Scientist: The target is the bacterial damage-inducible protein DinB: MFFKDLFKHMYWADAAAWRAIFATPQTEDDARLRELLYHIHLTQNAFLSIWRRQQGDFPEPTDFENLVAISKWGYEYHQEVTRYLNKIGKSSLDNIIDIPWAKRFIEEKLGKTSESATLAETILQVSLHSTHHRGQVMARLRELGDEPPLTDFIAWVWLGKPGADWPNA
The starting nanobody is: EVQLVESGGGLVQPGGSLRLSCTASGMTFSFYDIGWYRQAPGNQRELAATIDLFGDTNYADSVKGRFTISRDKNTVYLQMNSLKPEDTAVYYCHLYYRFSRDEEGDYWGQGTQVTVSS

The predicted pose of the binder on its target:
Amino acid sequence: MFFKDLFKHMYWADAAAWRAIFATPQTEDDARLRELLYHIHLTQNAFLSIWRRQQGDFPEPTDFENLVAISKWGYEYHQEVTRYLNKIGKSSLDNIIDIPWAKRFIEEKLGKTSESATLAETILQVSLHSTHHRGQVMARLRELGDEPPLTDFIAWVWLGKPGADWPNA
Amino acid sequence: EVQLVESGGGLVQPGGSLRLSCTASGMTFSFYDIGWYRQAPGNQRELAATIDLFGDTNYADSVKGRFTISRDKNTVYLQMNSLKPEDTAVYYCHLYYRFSRDEEGDYWGQGTQVTVSS
Repeated sequence: MFFKDLFKHMYWADAAAWRAIFATPQTEDDARLRELLYHIHLTQNAFLSIWRRQQGDFPEPTDFENLVAISKWGYEYHQEVTRYLNKIGKSSLDNIIDIPWAKRFIEEKLGKTSESATLAETILQVSLHSTHHRGQVMARLRELGDEPPLTDFIAWVWLGKPGADWPNA
Repeated sequence: EVQLVESGGGLVQPGGSLRLSCTASGMTFSFYDIGWYRQAPGNQRELAATIDLFGDTNYADSVKGRFTISRDKNTVYLQMNSLKPEDTAVYYCHLYYRFSRDEEGDYWGQGTQVTVSS
């Protein structure tokens, strides 16, 4: 399934971002990066919990001692989501996924009733959402004086779709 | 510039315990691999224990089961139990920045003396 390639790229790109963060000492106490990286991995884990029909009980931002702890959380996510995606079949991609907070968000922000989303659409949302906020991470790295890594999907394809090189693996 | 300060050394009887501490001025340890090395008179400096930035530990065979390395954001510790005369050495704190783009990631303390004698 091509969604597996999207998540293999996301794993590789997240790993590259974390490696650049650890290679840039100024990031250690940067509040903006901490917020962005927490948010990326929170959203990733929240959707996985919904897909697995599990109770979502997620760490608060203050539960993480440092960026290293958040990176471990992101690594663990990628192990778990890879296992999940390897087990789903094509027929499940059309399943409707109920996201209760989405209905409230749409009603409050736009005054409209939210439509339903499929598993496939929520899988795509995680990839797009992660890419969006990873772009903000890359911009902050540049502000802190680092040249951010090239993590475009097409660059990953041109490199031969390499495996992720996560700093703690 | 970064300076590492070791403390907690001293004279102890065989079978006793000491707890070494290491702190760094002007930095935190979050992104570093940390080790305790020791050097007895006339010997080369040797590894005693390491703890990496993810919390994974390794010990020299000669101290395994007796020494415990641990860390927090600002300090690394070496708990030394069941001390033997052969543990007598100067103990050095070592920080290693595995993500260094150049030679800037390797710091050594000045050392603290541990003497195990009756």

Colleague: Every structure and binding outcome here comes from prediction, and nothing is measured.

Scientist: Numbering each chain sequentially, what does R101->I do in the binder's CDR3?

Colleague: It is predicted to weaken binding. R101 forms a salt bridge with D146 in a target loop, while the mutant has no reliable bound pose. Isoleucine is uncharged, so the lost charge pair is the likely cause. R101 stays.

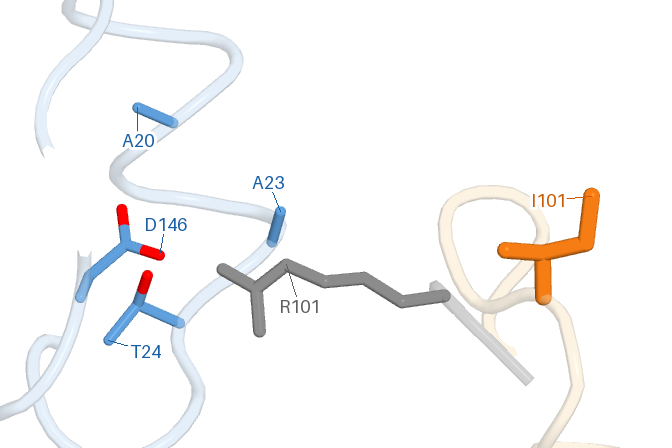
R101->I overlaid on the earlier pose, with the old side chain gray, the new one orange, and target A20, A23, T24 and D146 blue. Dashes in these pictures mark polar contacts in a single prediction; some don't hold up in repeat predictions, and the text doesn't count them.

Scientist: What about F54->L in CDR2?

Colleague: That comes out behind the starting design in the prediction. The binder's F54 rests against target F22 and V68, both in helices, and P167 and N168 in a loop. With leucine, the docking is uncertain. It is still hydrophobic, but may be too small to span those surfaces.

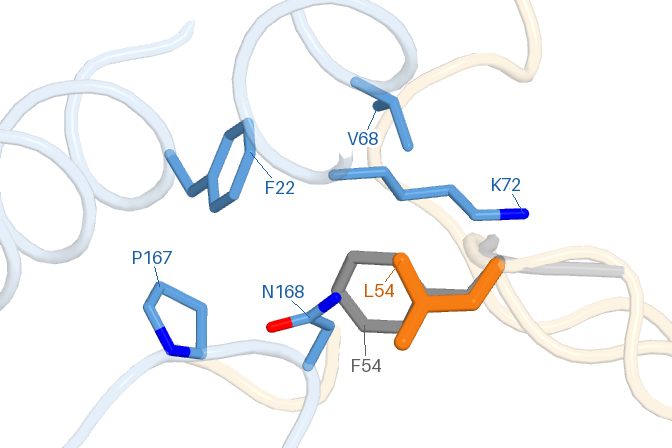
F54->L overlaid on the earlier pose, beside target F22, V68, P167 and N168.

Scientist: And S30->T in CDR1?

Colleague: Predicted affinity increases, making this the current lead. Like serine, threonine hydrogen-bonds to target E28 and lies against E28 and N66. A backbone hydrogen bond to E28 disappears, as does the contact of binder F31 with target I21, so the contacts don't explain the gain. The branched side chain might steady the loop.

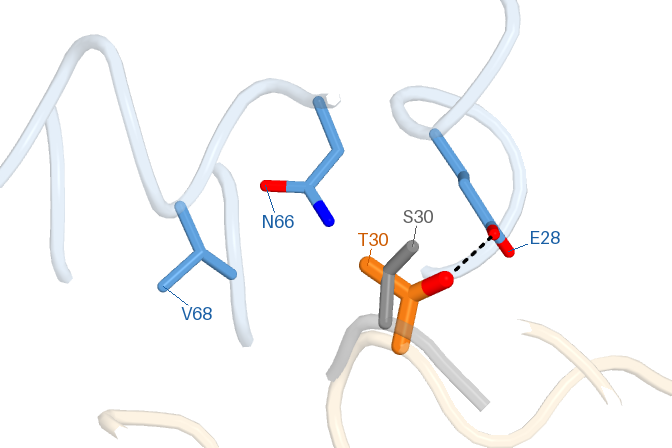
S30->T beside target E28, N66 and V68.

Scientist: With T30 in place, how does F31->P/F54->D/Y97->L fare across the three CDRs?

Colleague: It falls far behind in the prediction, with no dependable pose. In the current lead, F31 touches target F22, E28 and V68, and F54 touches V68, K72, P167 and N168. Binder Y97 hydrogen-bonds to the target backbone at F22 and A23. Proline restricts the loop, aspartate brings charge to a partly nonpolar patch, and leucine has no hydroxyl. Any of these could contribute.

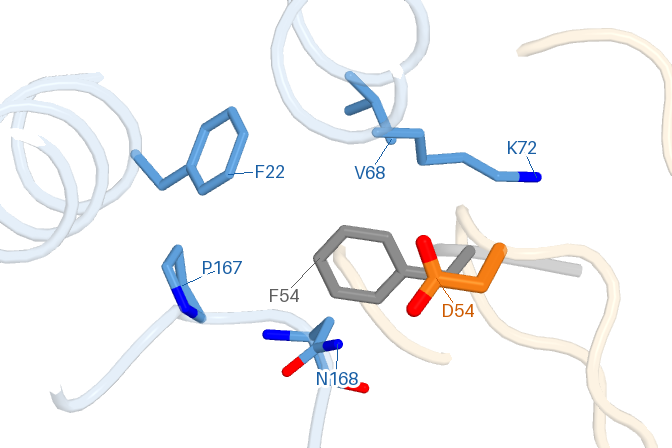
F54->D overlaid on the earlier pose, near target V68, K72, P167 and N168.

Scientist: What happens with L53->Q/F54->L/F99->Y, in CDR2 and CDR3?

Colleague: Predicted affinity decreases sharply. In the current lead, L53 grazes target V68 alongside F54, and F99 sits against target F22, A23 and P167. The mutant cannot be placed with confidence. Added polarity at 53 and 99 may suit these nonpolar surfaces poorly, though only F54->L has been seen to hurt alone.

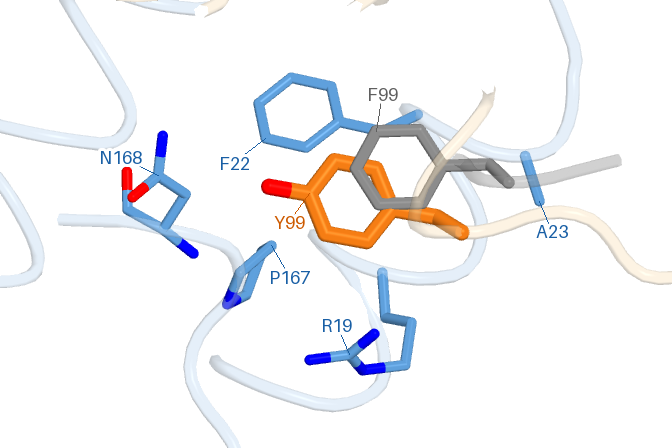
F99->Y beside target R19, F22, A23 and P167.

Scientist: How does Y97->R in CDR3 compare?

Colleague: It is predicted to weaken binding. Arginine leans on target P25 but gives up tyrosine's hydrogen bonds to the backbone of F22 and A23. Binder F54 gains a backbone hydrogen bond to target K72, and binder F99 reaches target R19, apparently without making up for the well-placed hydroxyl.

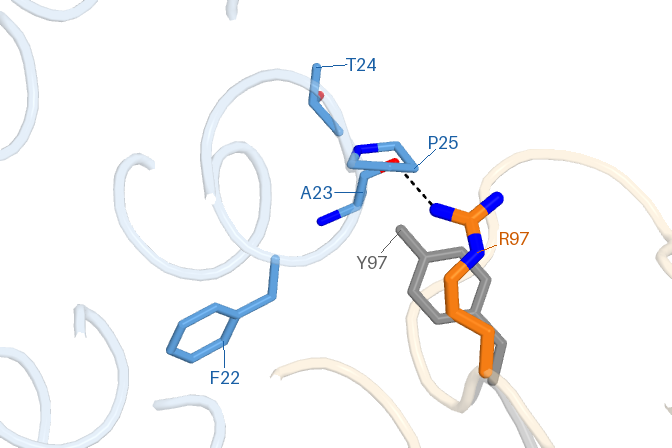
Y97->R beside target F22, A23, T24 and P25.

Scientist: And T28->N/T30->N/L53->F, in CDR1 and CDR2?

Colleague: This design comes out far behind in the prediction and lacks a trustworthy pose. Both binder threonines hydrogen-bond to target E28 in the current lead. Asparagine can donate such bonds too, but with a different reach, and phenylalanine might crowd the spot where L53 brushes target V68. These effects can't be separated.

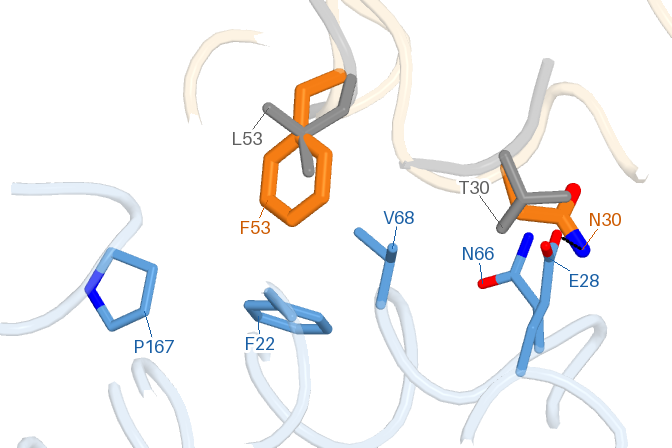
T30->N and L53->F near target F22, E28, N66 and V68.

Scientist: What does F99->Q do alone?

Colleague: It is predicted to weaken binding greatly, and no clear pose emerges. The F99 ring covers target F22, A23 and P167, a nonpolar patch between a helix and a loop. Flexible, polar glutamine is probably a poor match for it.

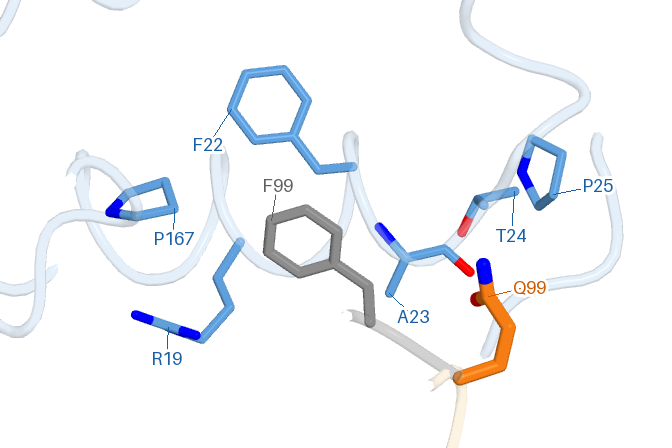
F99->Q overlaid on the earlier pose, near target R19, F22, A23 and P167.

Scientist: How about F31->Y/L53->Y/F99->H, one mutation in each CDR?

Colleague: Predicted affinity decreases steeply. With no reliable pose, it is unclear what replaces the contacts of binder F31 and F99 around target F22, or of binder L53 with target V68. Histidine is more polar than phenylalanine, which fits the glutamine result, but this design doesn't isolate any mutation.

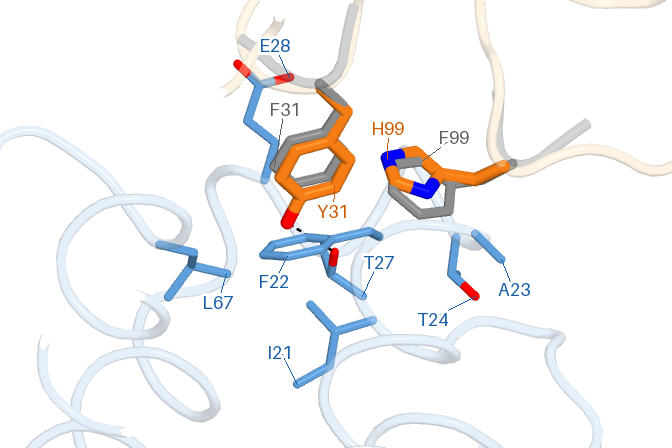
F31->Y and F99->H near target F22, A23, T27 and E28.

Scientist: And F31->Y by itself?

Colleague: It comes out ahead in the prediction and joins T30 in the current lead. The ring keeps its contacts with target F22, E28 and V68 and adds P25. Tyrosine also hydrogen-bonds to target T27 and the backbone of E28, so it seems to add polar anchoring without sacrificing packing. The previous design's loss therefore probably involves its other mutations.

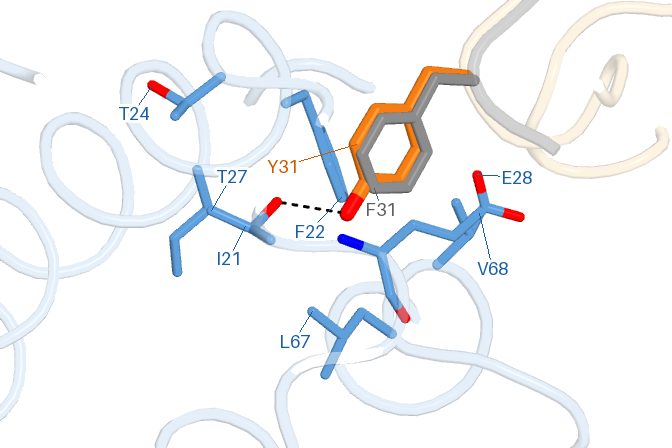
F31->Y beside target F22, T27, E28 and V68.

Scientist: From there, what does T28->N/L53->I/F54->T give?

Colleague: A large decrease in predicted affinity, and an unresolved binding mode. In the current lead, T28 bonds to target E28, L53 lies against F22 and V68, and F54 covers V68, P167 and N168. Threonine offers much less surface than a ring, echoing F54->L, although the other two mutations may also matter.

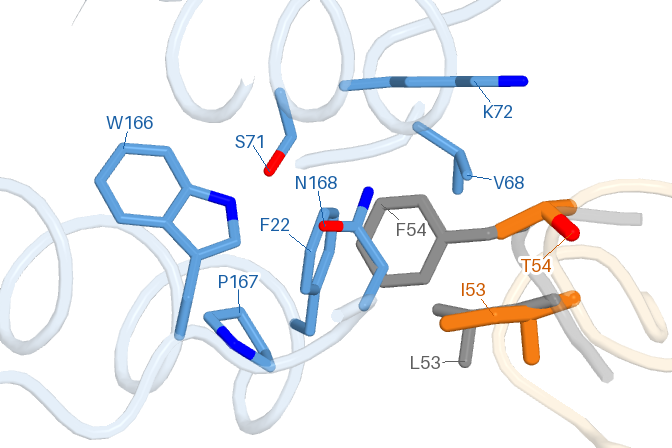
F54->T and L53->I near target F22, V68, P167 and N168.

Scientist: What about Y96->F in CDR3?

Colleague: It comes out about level in the prediction. Neither residue makes a lasting contact with the target, so the hydroxyl appears dispensable. The current lead keeps Y96.

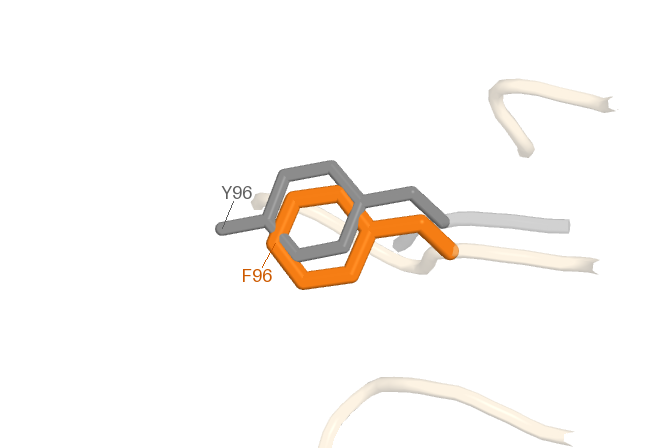
Y96->F, with no target residue close enough to be drawn.

Scientist: And I34->A/F54->W/Y96->F, spanning all three CDRs?

Colleague: It is predicted to strengthen binding, and all three mutations enter the current lead. Where F54 touches target V68, P167 and N168, W54 touches K72, Y75, N168 and A169. Target N168 also gains hydrogen bonds from binder D52 and R98, and a contact with L53. Binder positions 34 and 96 have no persistent target contact before or after. The larger ring is thus a plausible contributor, but it isn't isolated, and A34 could act indirectly.

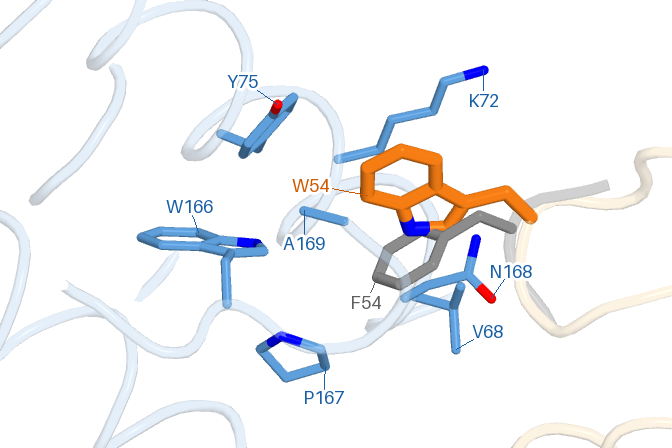
F54->W beside target K72, Y75, N168 and A169.

Scientist: How does T30->L fare in CDR1?

Colleague: Predicted affinity decreases. Leucine still touches target E28 and N66 and reaches V68, but the hydrogen bond to E28 is gone, and binder L53 loses its own contact with V68. A small hydroxyl-bearing residue seems better suited beside that carboxylate.

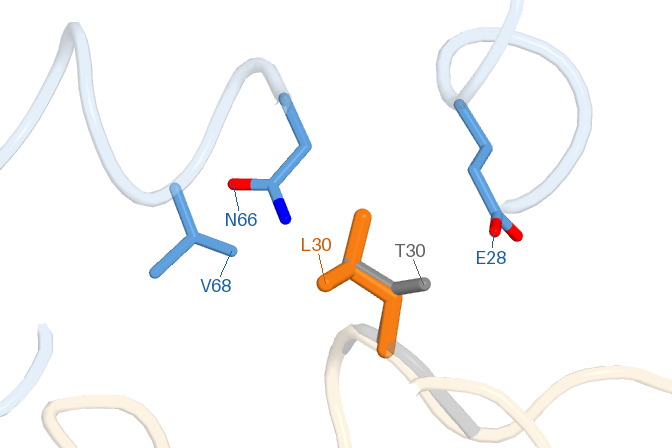
T30->L beside target E28, N66 and V68.

Scientist: What about L53->Y alone in CDR2?

Colleague: It comes out far behind in the prediction. Tyrosine keeps leucine's contacts with target F22 and V68 and hydrogen-bonds to the backbone of P167 and N168, while binder W54, Y97 and R101 gain contacts. However, binder D52 and R98 lose their hydrogen bonds to target N168, and Y97 loses its bond to the A23 backbone. The bulkier residue may disrupt a network worth more than the new contacts.

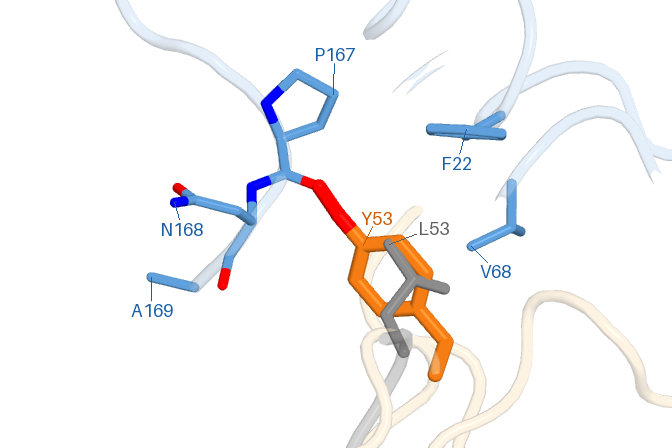
L53->Y beside target F22, V68, P167 and N168.

Scientist: And F99->M in CDR3?

Colleague: That is predicted to weaken binding substantially. F99 nestles against target R19, F22, A23 and P167, whereas the mutant finds no convincing pose. Methionine is also hydrophobic, which suggests that this site needs the flat, rigid ring as well.

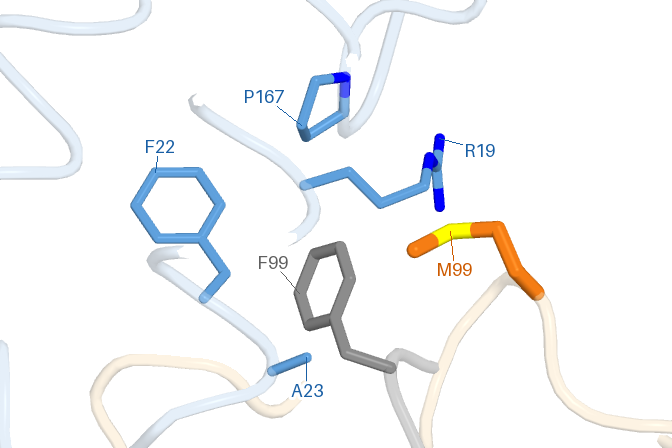
F99->M overlaid on the earlier pose, near target R19, F22, A23 and P167.

Scientist: Which design is best overall?

Colleague: The one carrying S30->T/F31->Y/I34->A/F54->W/Y96->F, which comes out far ahead of the start in the prediction and has a confidently modelled interface. Its sequence is: EVQLVESGGGLVQPGGSLRLSCTASGMTFTYYDAGWYRQAPGNQRELAATIDLWGDTNYADSVKGRFTISRDKNTVYLQMNSLKPEDTAVYYCHLFYRFSRDEEGDYWGQGTQVTVSS

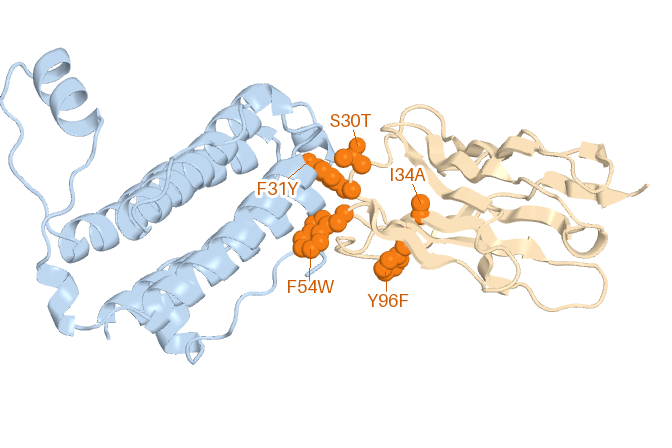
The final complex, with the target pale blue, the binder pale orange and the side chains that differ from the start as orange spheres.

Scientist: So what does this target want from a binder?

Colleague: The predictions favor nonpolar packing around target F22, bordered by polar anchors. In CDR1, that means threonines at 28 and 30 bonding to target E28, and a tyrosine at 31 that both packs and hydrogen-bonds. In CDR2, they favor leucine at 53 and a large aromatic at 54, with D52 joining R98 of CDR3 to hold target N168. Elsewhere in CDR3, they favor tyrosine at 97 for the target's helix backbone, phenylalanine at 99, and a positive charge at 101 facing target D146. The binder's framework K73 pairs with target D29, though its importance is untested.

The predictions argue against shrinking binder residue 54, putting a bulky ring at 53, replacing F99 with a polar or flexible side chain, and giving up the hydrogen bonds at 30 and 97 or the salt bridge at 101.